A histidine, set in a helix between acidic residues and a small hydrophobic patch, marked the binding site on the target, a bacterial EthD domain-containing protein. An 88-residue minibinder was modelled against it. All structures, and all judgments of whether an edit strengthened, weakened or preserved binding, were computed rather than measured.

Target sequence: MIVVLGFYKRHPDLSWEEFSDHWRNVHGALLRDTPEPRKAIRRYVQHHLRPNPGFPGESLPFDGFSESWYDSVESRQELWALPLWRDLVIPDEQTFLDTAATRVSVLDSQYTVIGDPITIGGEVVSFF

Starting binder: MSIDLEPPKSLKDIKKAFYEIVRRFAQGEESPETVYELLKELLAILKKFREENKNSGDEKLDEKMDRLEESIEIMLKYLKYRMKSENQ

A model of the two together, with the target as the first chain:
């Protein structure tokens, strides 16, 4: 199991609301309802970020980040090779993201310190 | 329920209609078949708007229209794929 974080800036021609709508309703539908992404991705969460002037500290320089769970690095690489990913998902990113600003990190480990542990299919998941 | 877009005054109107259509689809308010037909109509409206504005010389407007057209075409490809899968 690997967990990948993707950090995104919206395309400069979109408002934040248009970015958020596109990401949720267009890009999200492509991933949820297309068999190849749905089989390869065990968990996919979109975090839509908006500046909050009431919070201390600087905001991240992104409009959102995704959390994606895959069985392995190989499973993720196989997804990127599929025609639907290449022909629909990747081109969709070009329409609503500043793709040059995208940053990616792979989680090394994850620990639930407070609250219930994360489950997939009723199984508690953790990784080191 | 249909989205009736009178002749658009700006690209913003077409973009607003696009995001309303996809929101209704994502929230289960419209079938894939209905959304497919609405987006085909919206693409035709965008192409007519593009033709009426081809001599504007506004390179930024052209880029925005290209991007919206691609978004609509991606959704049409996806919906066609989905309708085929659901009929099996």
């Amino acid at each position: 199991m690997i967990v990948v974080l993707g950090f995104y800036k919206r395309h400069p021609d979109l408002s934040w609301e248009e970015f958020s709508d596109h990401w949720r309703n267009v890009h999200g539908a492509l991933l949820r309802d297309t068999p190849e992404p749905r089989k390869a991705i065990r968990r996919y969460v979109q975090h839509h970020l908006r500046p909050n002037p009431g919070f201390p500290g600087e905001s991240l320089p992104f409009d959102g980040f995704s959390e994606s769970w895959y069985d392995s690095v190989e499973s993720r690489q196989e997804l990127w090779a599929l025609p639907l990913w290449r022909d629909l998902v990747i081109p969709d990113e070009q329409t609503f993201l500043d793709t040059a600003a995208t940053r990616v990190s792979v989680l090394d480990s994850q620990y639930t310190v407070i609250g219930d542990p994360i489950t997939i299919g009723g199984e508690v998941v953790s990784f080191f | 329920m249909s989205i009736d877009l009178e002749p658009p005054k700006s690209l913003k109107d077409i973009k607003k209609a696009f995001y309303e259509i996809v929101r209704r689809f994502a929230q289960g308010e419209e079938s894939p078949e209905t959304v497919y037909e609405l987006l085909k109509e919206l693409l035709a409206i965008l192409k007519k708007f593009r033709e009426e504005n081809k001599n504007s010389g506004d390179e930024k407007l052209d880029e925005k229209m290209d991007r919206l057209e691609e978004s609509i075409e991606i959704m049409l490809k996806y919906l066609k794929y989905r309708m085929k899968s659901e009929n099996q």

Binder helix 1 lay along target residues E18 to V26, including that histidine, H22. Helix 3 stretched from target H11 and D13, past T95, to L30, D33 and L84. Each variant was built on and compared with the working design, the best so far.

## Variant 1

With R23I+E70F+K77R, the binder was predicted to grip the target far worse. I23 traded a marginal contact with target N25 for one with D21, F70 reached P91 as well as T95, and R77 added a hydrogen bond to the target's D87 backbone. These gains did not explain the loss.

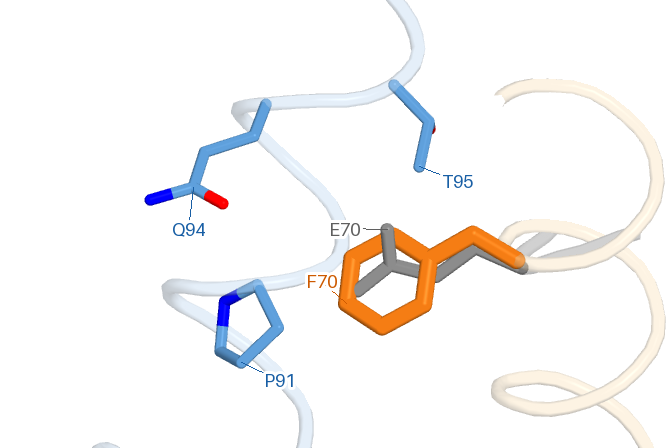
E70F beside target P91, Q94 and T95, with the old side chain gray, the new one orange and target residues blue. Dashes in these pictures mark polar contacts in a single prediction; the discussion ignores those that don't recur across predictions.

## Variant 2

The A26L+E70Y+M75D variant showed sharply reduced predicted binding, and no reliable complex emerged. The original side chains had rested against target N25, T95 and V26, respectively. Burying aspartate beside a valine or crowding position 26 could each have been costly.

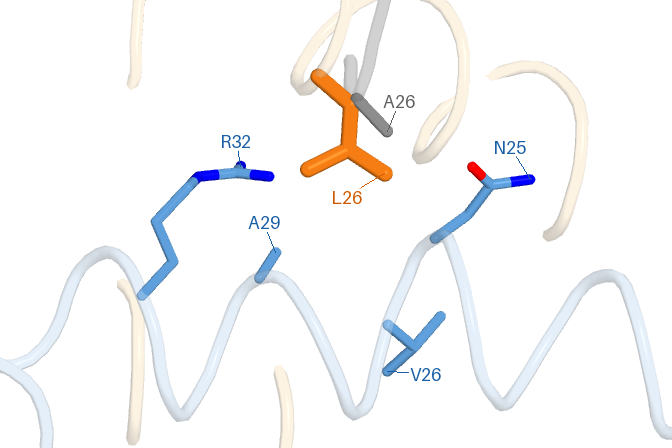
A26L with target N25, V26, A29 and R32.

## Variant 3

R67T+I74M was classed as strongly affinity-reducing in the model, which could not place the binder with confidence. Threonine was presumably too short to replace R67's hydrogen bond to target H11 and salt bridge to D13, although replacing I74 against target P91 and D92 may also have mattered.

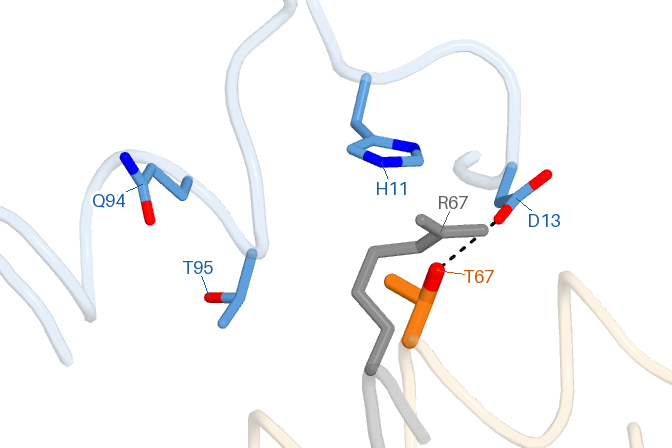
R67T with target H11, D13, Q94 and T95.

## Variant 4

Relative to the working design, Y81F seemed to leave predicted complex formation unaffected. The ring kept contact with target L84 but lost P35, while binder Y78 gained target T34. The hydroxyl appeared dispensable, but the edit was not retained.

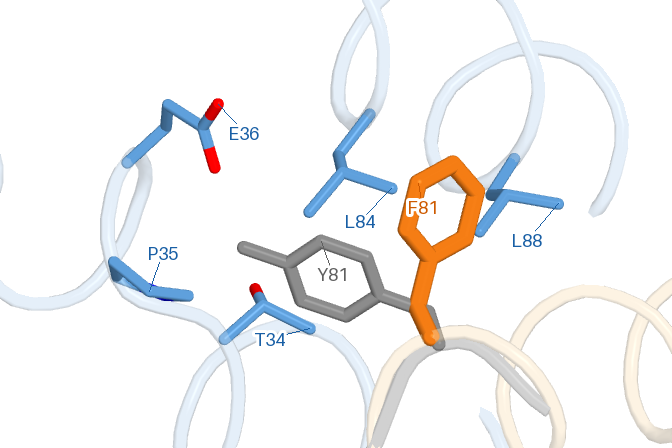
Y81F with target T34, P35, E36, L84 and L88.

## Variant 5

With E70Q, the binder was expected to grip the target better, and this became the working design. Both side chains lay against target T95, so contacts did not explain the gain. Removing a negative charge near the target's acidic D92 may have helped.

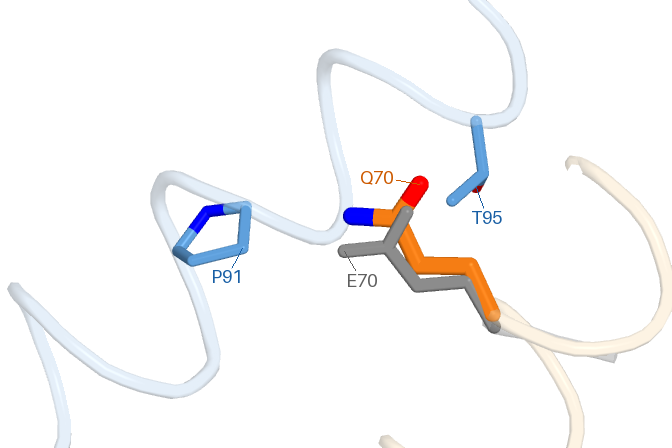
E70Q with target P91 and T95.

## Variant 6

The F18D+A26W+K77Y variant showed greatly reduced predicted binding, with no dependable binding arrangement. Aspartate replaced a ring that had covered target V26, tryptophan added bulk beside target N25, and tyrosine replaced the lysine against target L88. Their effects could not be separated.

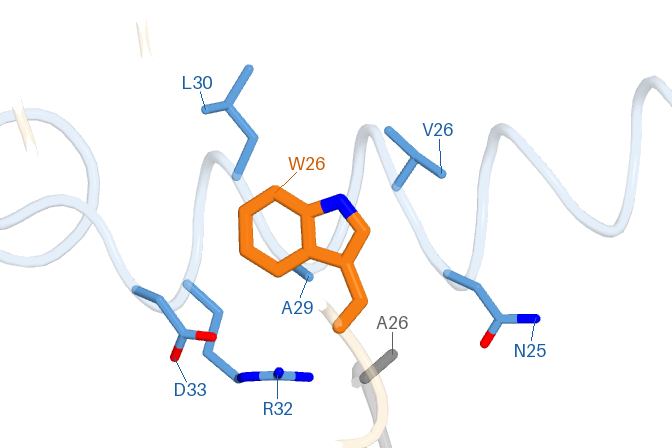
A26W with target N25, V26, A29, L30, R32 and D33.

## Variant 7

The computed effect of F18M+K64Y+Y78M was strongly affinity-reducing. M18 lost target V26, and Y64 left D13 and only grazed E18. M78 still met target L30 and D33, without the hydrogen bond to D33. Binder R67 also lost its hydrogen bond to target H11, suggesting a wider disturbance.

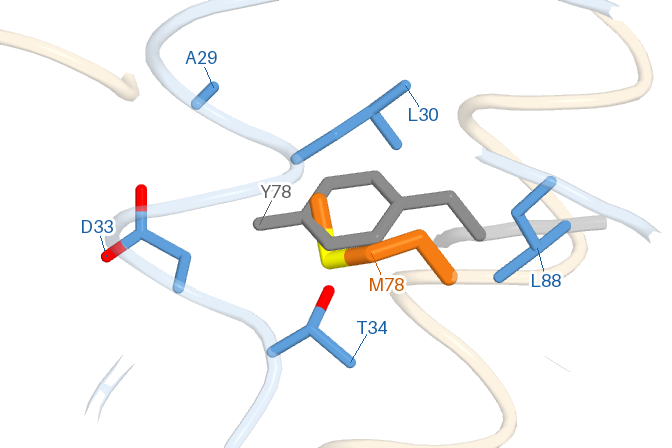
Y78M with target A29, L30, D33, T34 and L88.

## Variant 8

Relative to the working design, Y19R+S71W+N87T was predicted to strongly disfavor complex formation. Y19 had lain against target E18 and H22, hydrogen-bonding to the latter, whereas R19 only brushed D21. W71 kept a hydrogen bond to target T95 and reached L14 and H22, perhaps wedging the surfaces apart, since binder K15, K64 and R67 each lost packing. Position 87 made no lasting contact either way.

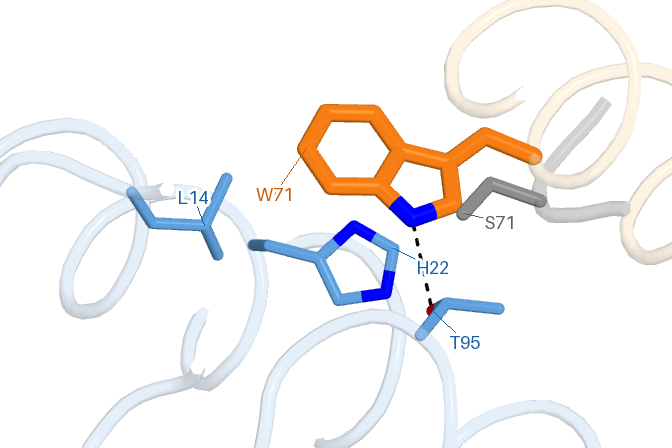
S71W with target L14, H22 and T95.

## Variant 9

With K15F+A26M, the modelled grip was far worse and the binder's placement uncertain. Phenylalanine could not form K15's salt bridge to target E18. Methionine, like leucine and tryptophan earlier, may have been too large beside target N25, though none was tested alone.

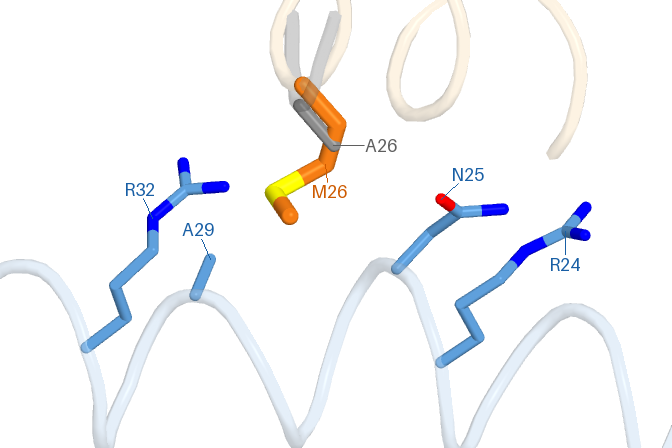
A26M with target R24, N25, A29 and R32.

## Variant 10

The S71A variant showed essentially unchanged predicted binding and was not kept. A hydrogen bond to target T95 gave way to simple packing, suggesting that a small side chain sufficed.

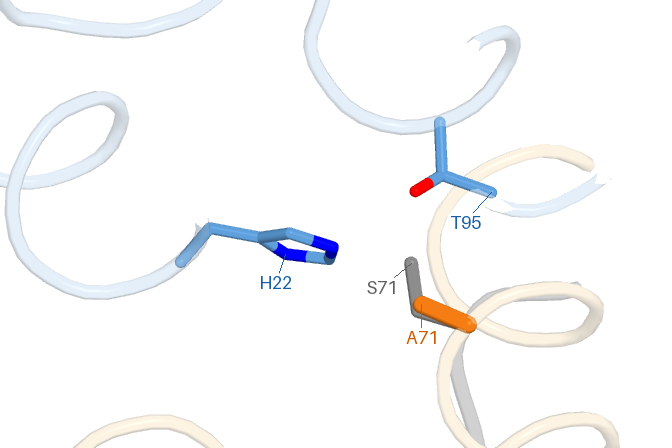
S71A with target H22 and T95.

## Variant 11

V22G+K64E+Y78F was computed to be affinity-enhancing and became the working design. G22 gave up valine's contact with target V26 and just reached N25. F78 stayed against target L30 and D33 without its hydroxyl bond, and E64 remained beside target D13 despite their like charges.

Meanwhile, binder Y19 gained target D21, F25 gained A29, and the A26 backbone hydrogen-bonded to target R32, although binder Y81 lost L84. Removing the valine may have let helix 1 settle closer, but no edit was isolated.

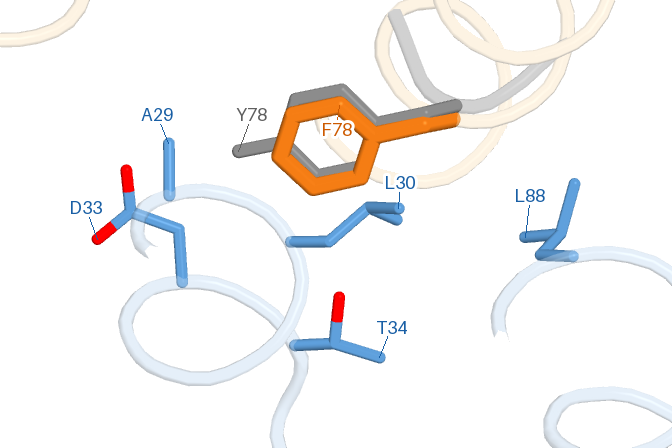
Y78F with target A29, L30, D33, T34 and L88.

## Variant 12

Relative to the working design, Y19L+A26S was predicted to favor complex formation, and both edits were carried forward. L19 preserved packing against target E18, D21 and H22 while losing the hydrogen bond to H22. S26, still small, added a hydrogen bond to target N25 and kept the backbone bond to R32. Binder F18 gained target H22 and Y81 regained L84, consistent with a snugger fit.

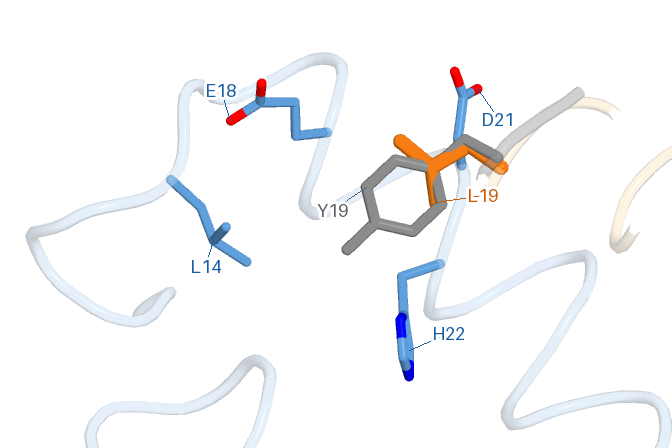
Y19L with target L14, E18, D21 and H22.

## Variant 13

With M65Q+S71A, the expected grip was about the same, and neither edit was kept. Position 65 made no sustained target contact before or after. A71 again exchanged the hydrogen bond to target T95 for packing, and binder Y81 lost target L84 at no evident cost.

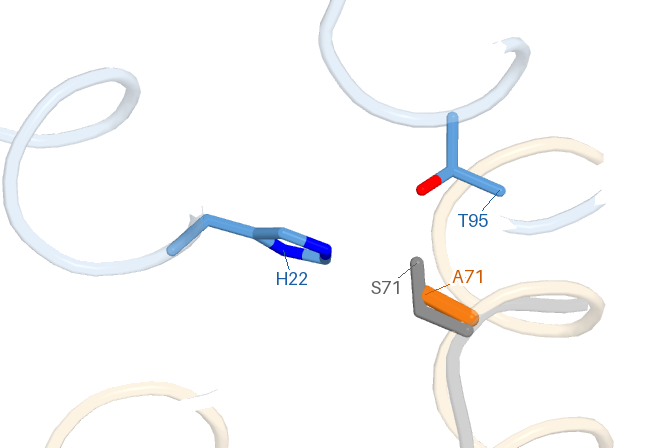
S71A with target H22 and T95.

## Variant 14

The L76I variant showed similar predicted binding and was not adopted. Neither side chain on helix 3 steadily engaged the target, which probably explained the tolerance.

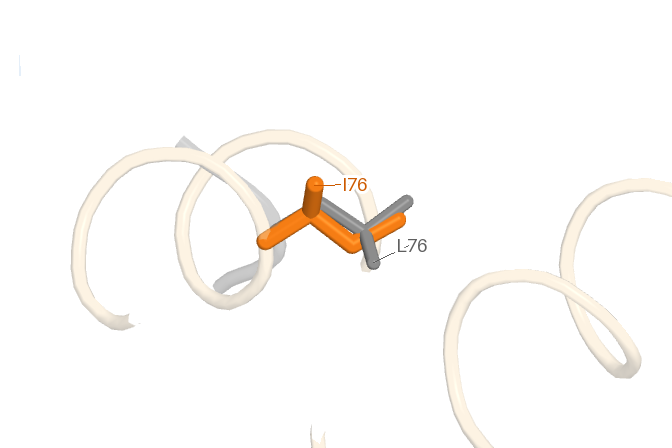
L76I, with no target residue near enough to be drawn.

## Variant 15

The model classed S26A+Q27K+E59K as affinity-reducing. A26 still touched target N25 but lost the hydrogen bonds to N25 and R32. K27 lost glutamine's slight contact with target R24 and N25, and position 59 stayed off the interface. A new salt bridge from binder R23 to target D21 did not compensate. The result suggested a role for serine, although placing lysine near target R24 could also have hurt.

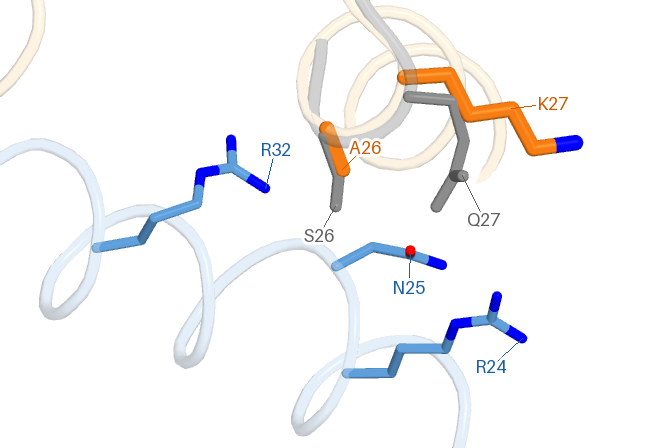
S26A and Q27K with target R24, N25 and R32.

## Variant 16

Relative to the working design, L19W+G22L was predicted to strongly disfavor complex formation. W19 hydrogen-bonded to target H22 but lost D21, while L22 pressed against target V26. Binder K15 lost its salt bridge to target E18, F18 lost H22, and S26 lost its backbone bond to R32. The added bulk plausibly lifted helix 1.

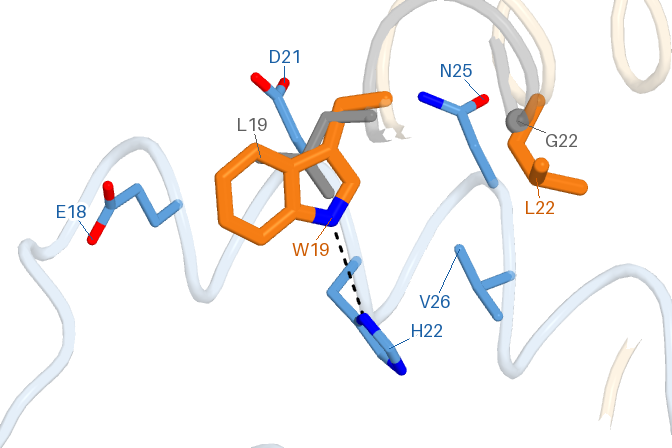
L19W and G22L with target E18, D21, H22, N25 and V26.

## Variant 17

With F18L+I74M+F78K, the binder was predicted to grip far worse, and no trustworthy complex was obtained. F18 had covered target H22 and V26, I74 had met L88, P91 and D92, and F78 had met L30 and D33. Reshaping these hydrophobic contacts together, with a charge introduced beside target L30, probably undermined the interface.

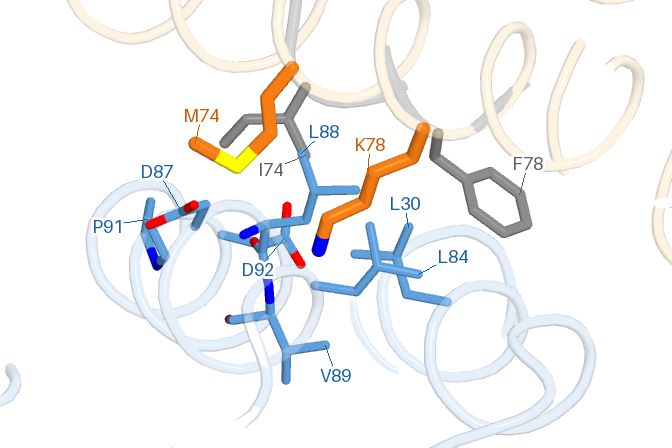
I74M and F78K, laid onto the earlier design's pose, with target L30, L84, D87, L88, V89, P91 and D92.

## Resulting design

The best design was variant 12, carrying Y19L+V22G+A26S+K64E+E70Q+Y78F. Its predicted binding was far better than the starting binder's, and its interface was modelled with confidence.

Final binder: MSIDLEPPKSLKDIKKAFLEIGRRFSQGEESPETVYELLKELLAILKKFREENKNSGDEKLDEEMDRLEQSIEIMLKFLKYRMKSENQ

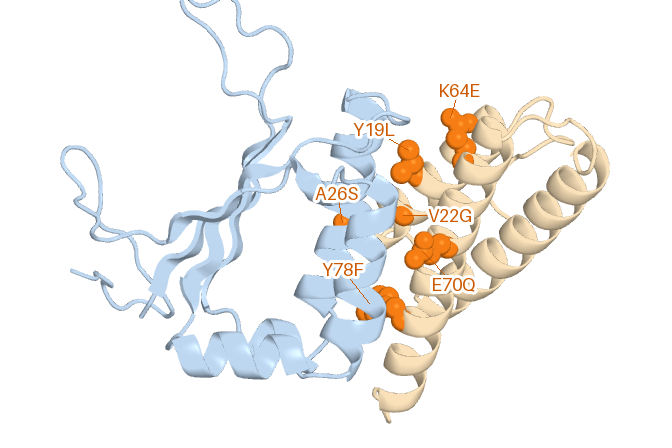
The whole final complex, with the target pale blue, the binder pale orange and side chains differing from the start as orange spheres.

## What the target wants

The predictions favored a hydrophobic center: binder F18 and L19 against target H22, F18 and M75 against V26, I74 against L88 and P91, and an aromatic ring at 78 against L30. Positive side chains flanked it, with binder K15 pairing with target E18, K60 and R67 with D13, and R82 with D33. Most of these assignments rested on contacts and combined edits.

Along helix 1, the predictions favored compact residues: glycine at 22 and serine at 26, the latter hydrogen-bonding to target N25. On helix 3, neutral glutamine at 70 was the only gain isolated by a single edit. Serine or alanine served at 71, and the hydroxyls at 78 and 81 appeared unnecessary.

The predictions argued against bulk at binder positions 22, 26 and 71, arginine or tryptophan at 19, aromatics at 70, and replacing K15, F18, R67, I74 or M75, though each was tested only alongside other edits. Large side chains that won new contacts repeatedly came with weaker predicted binding.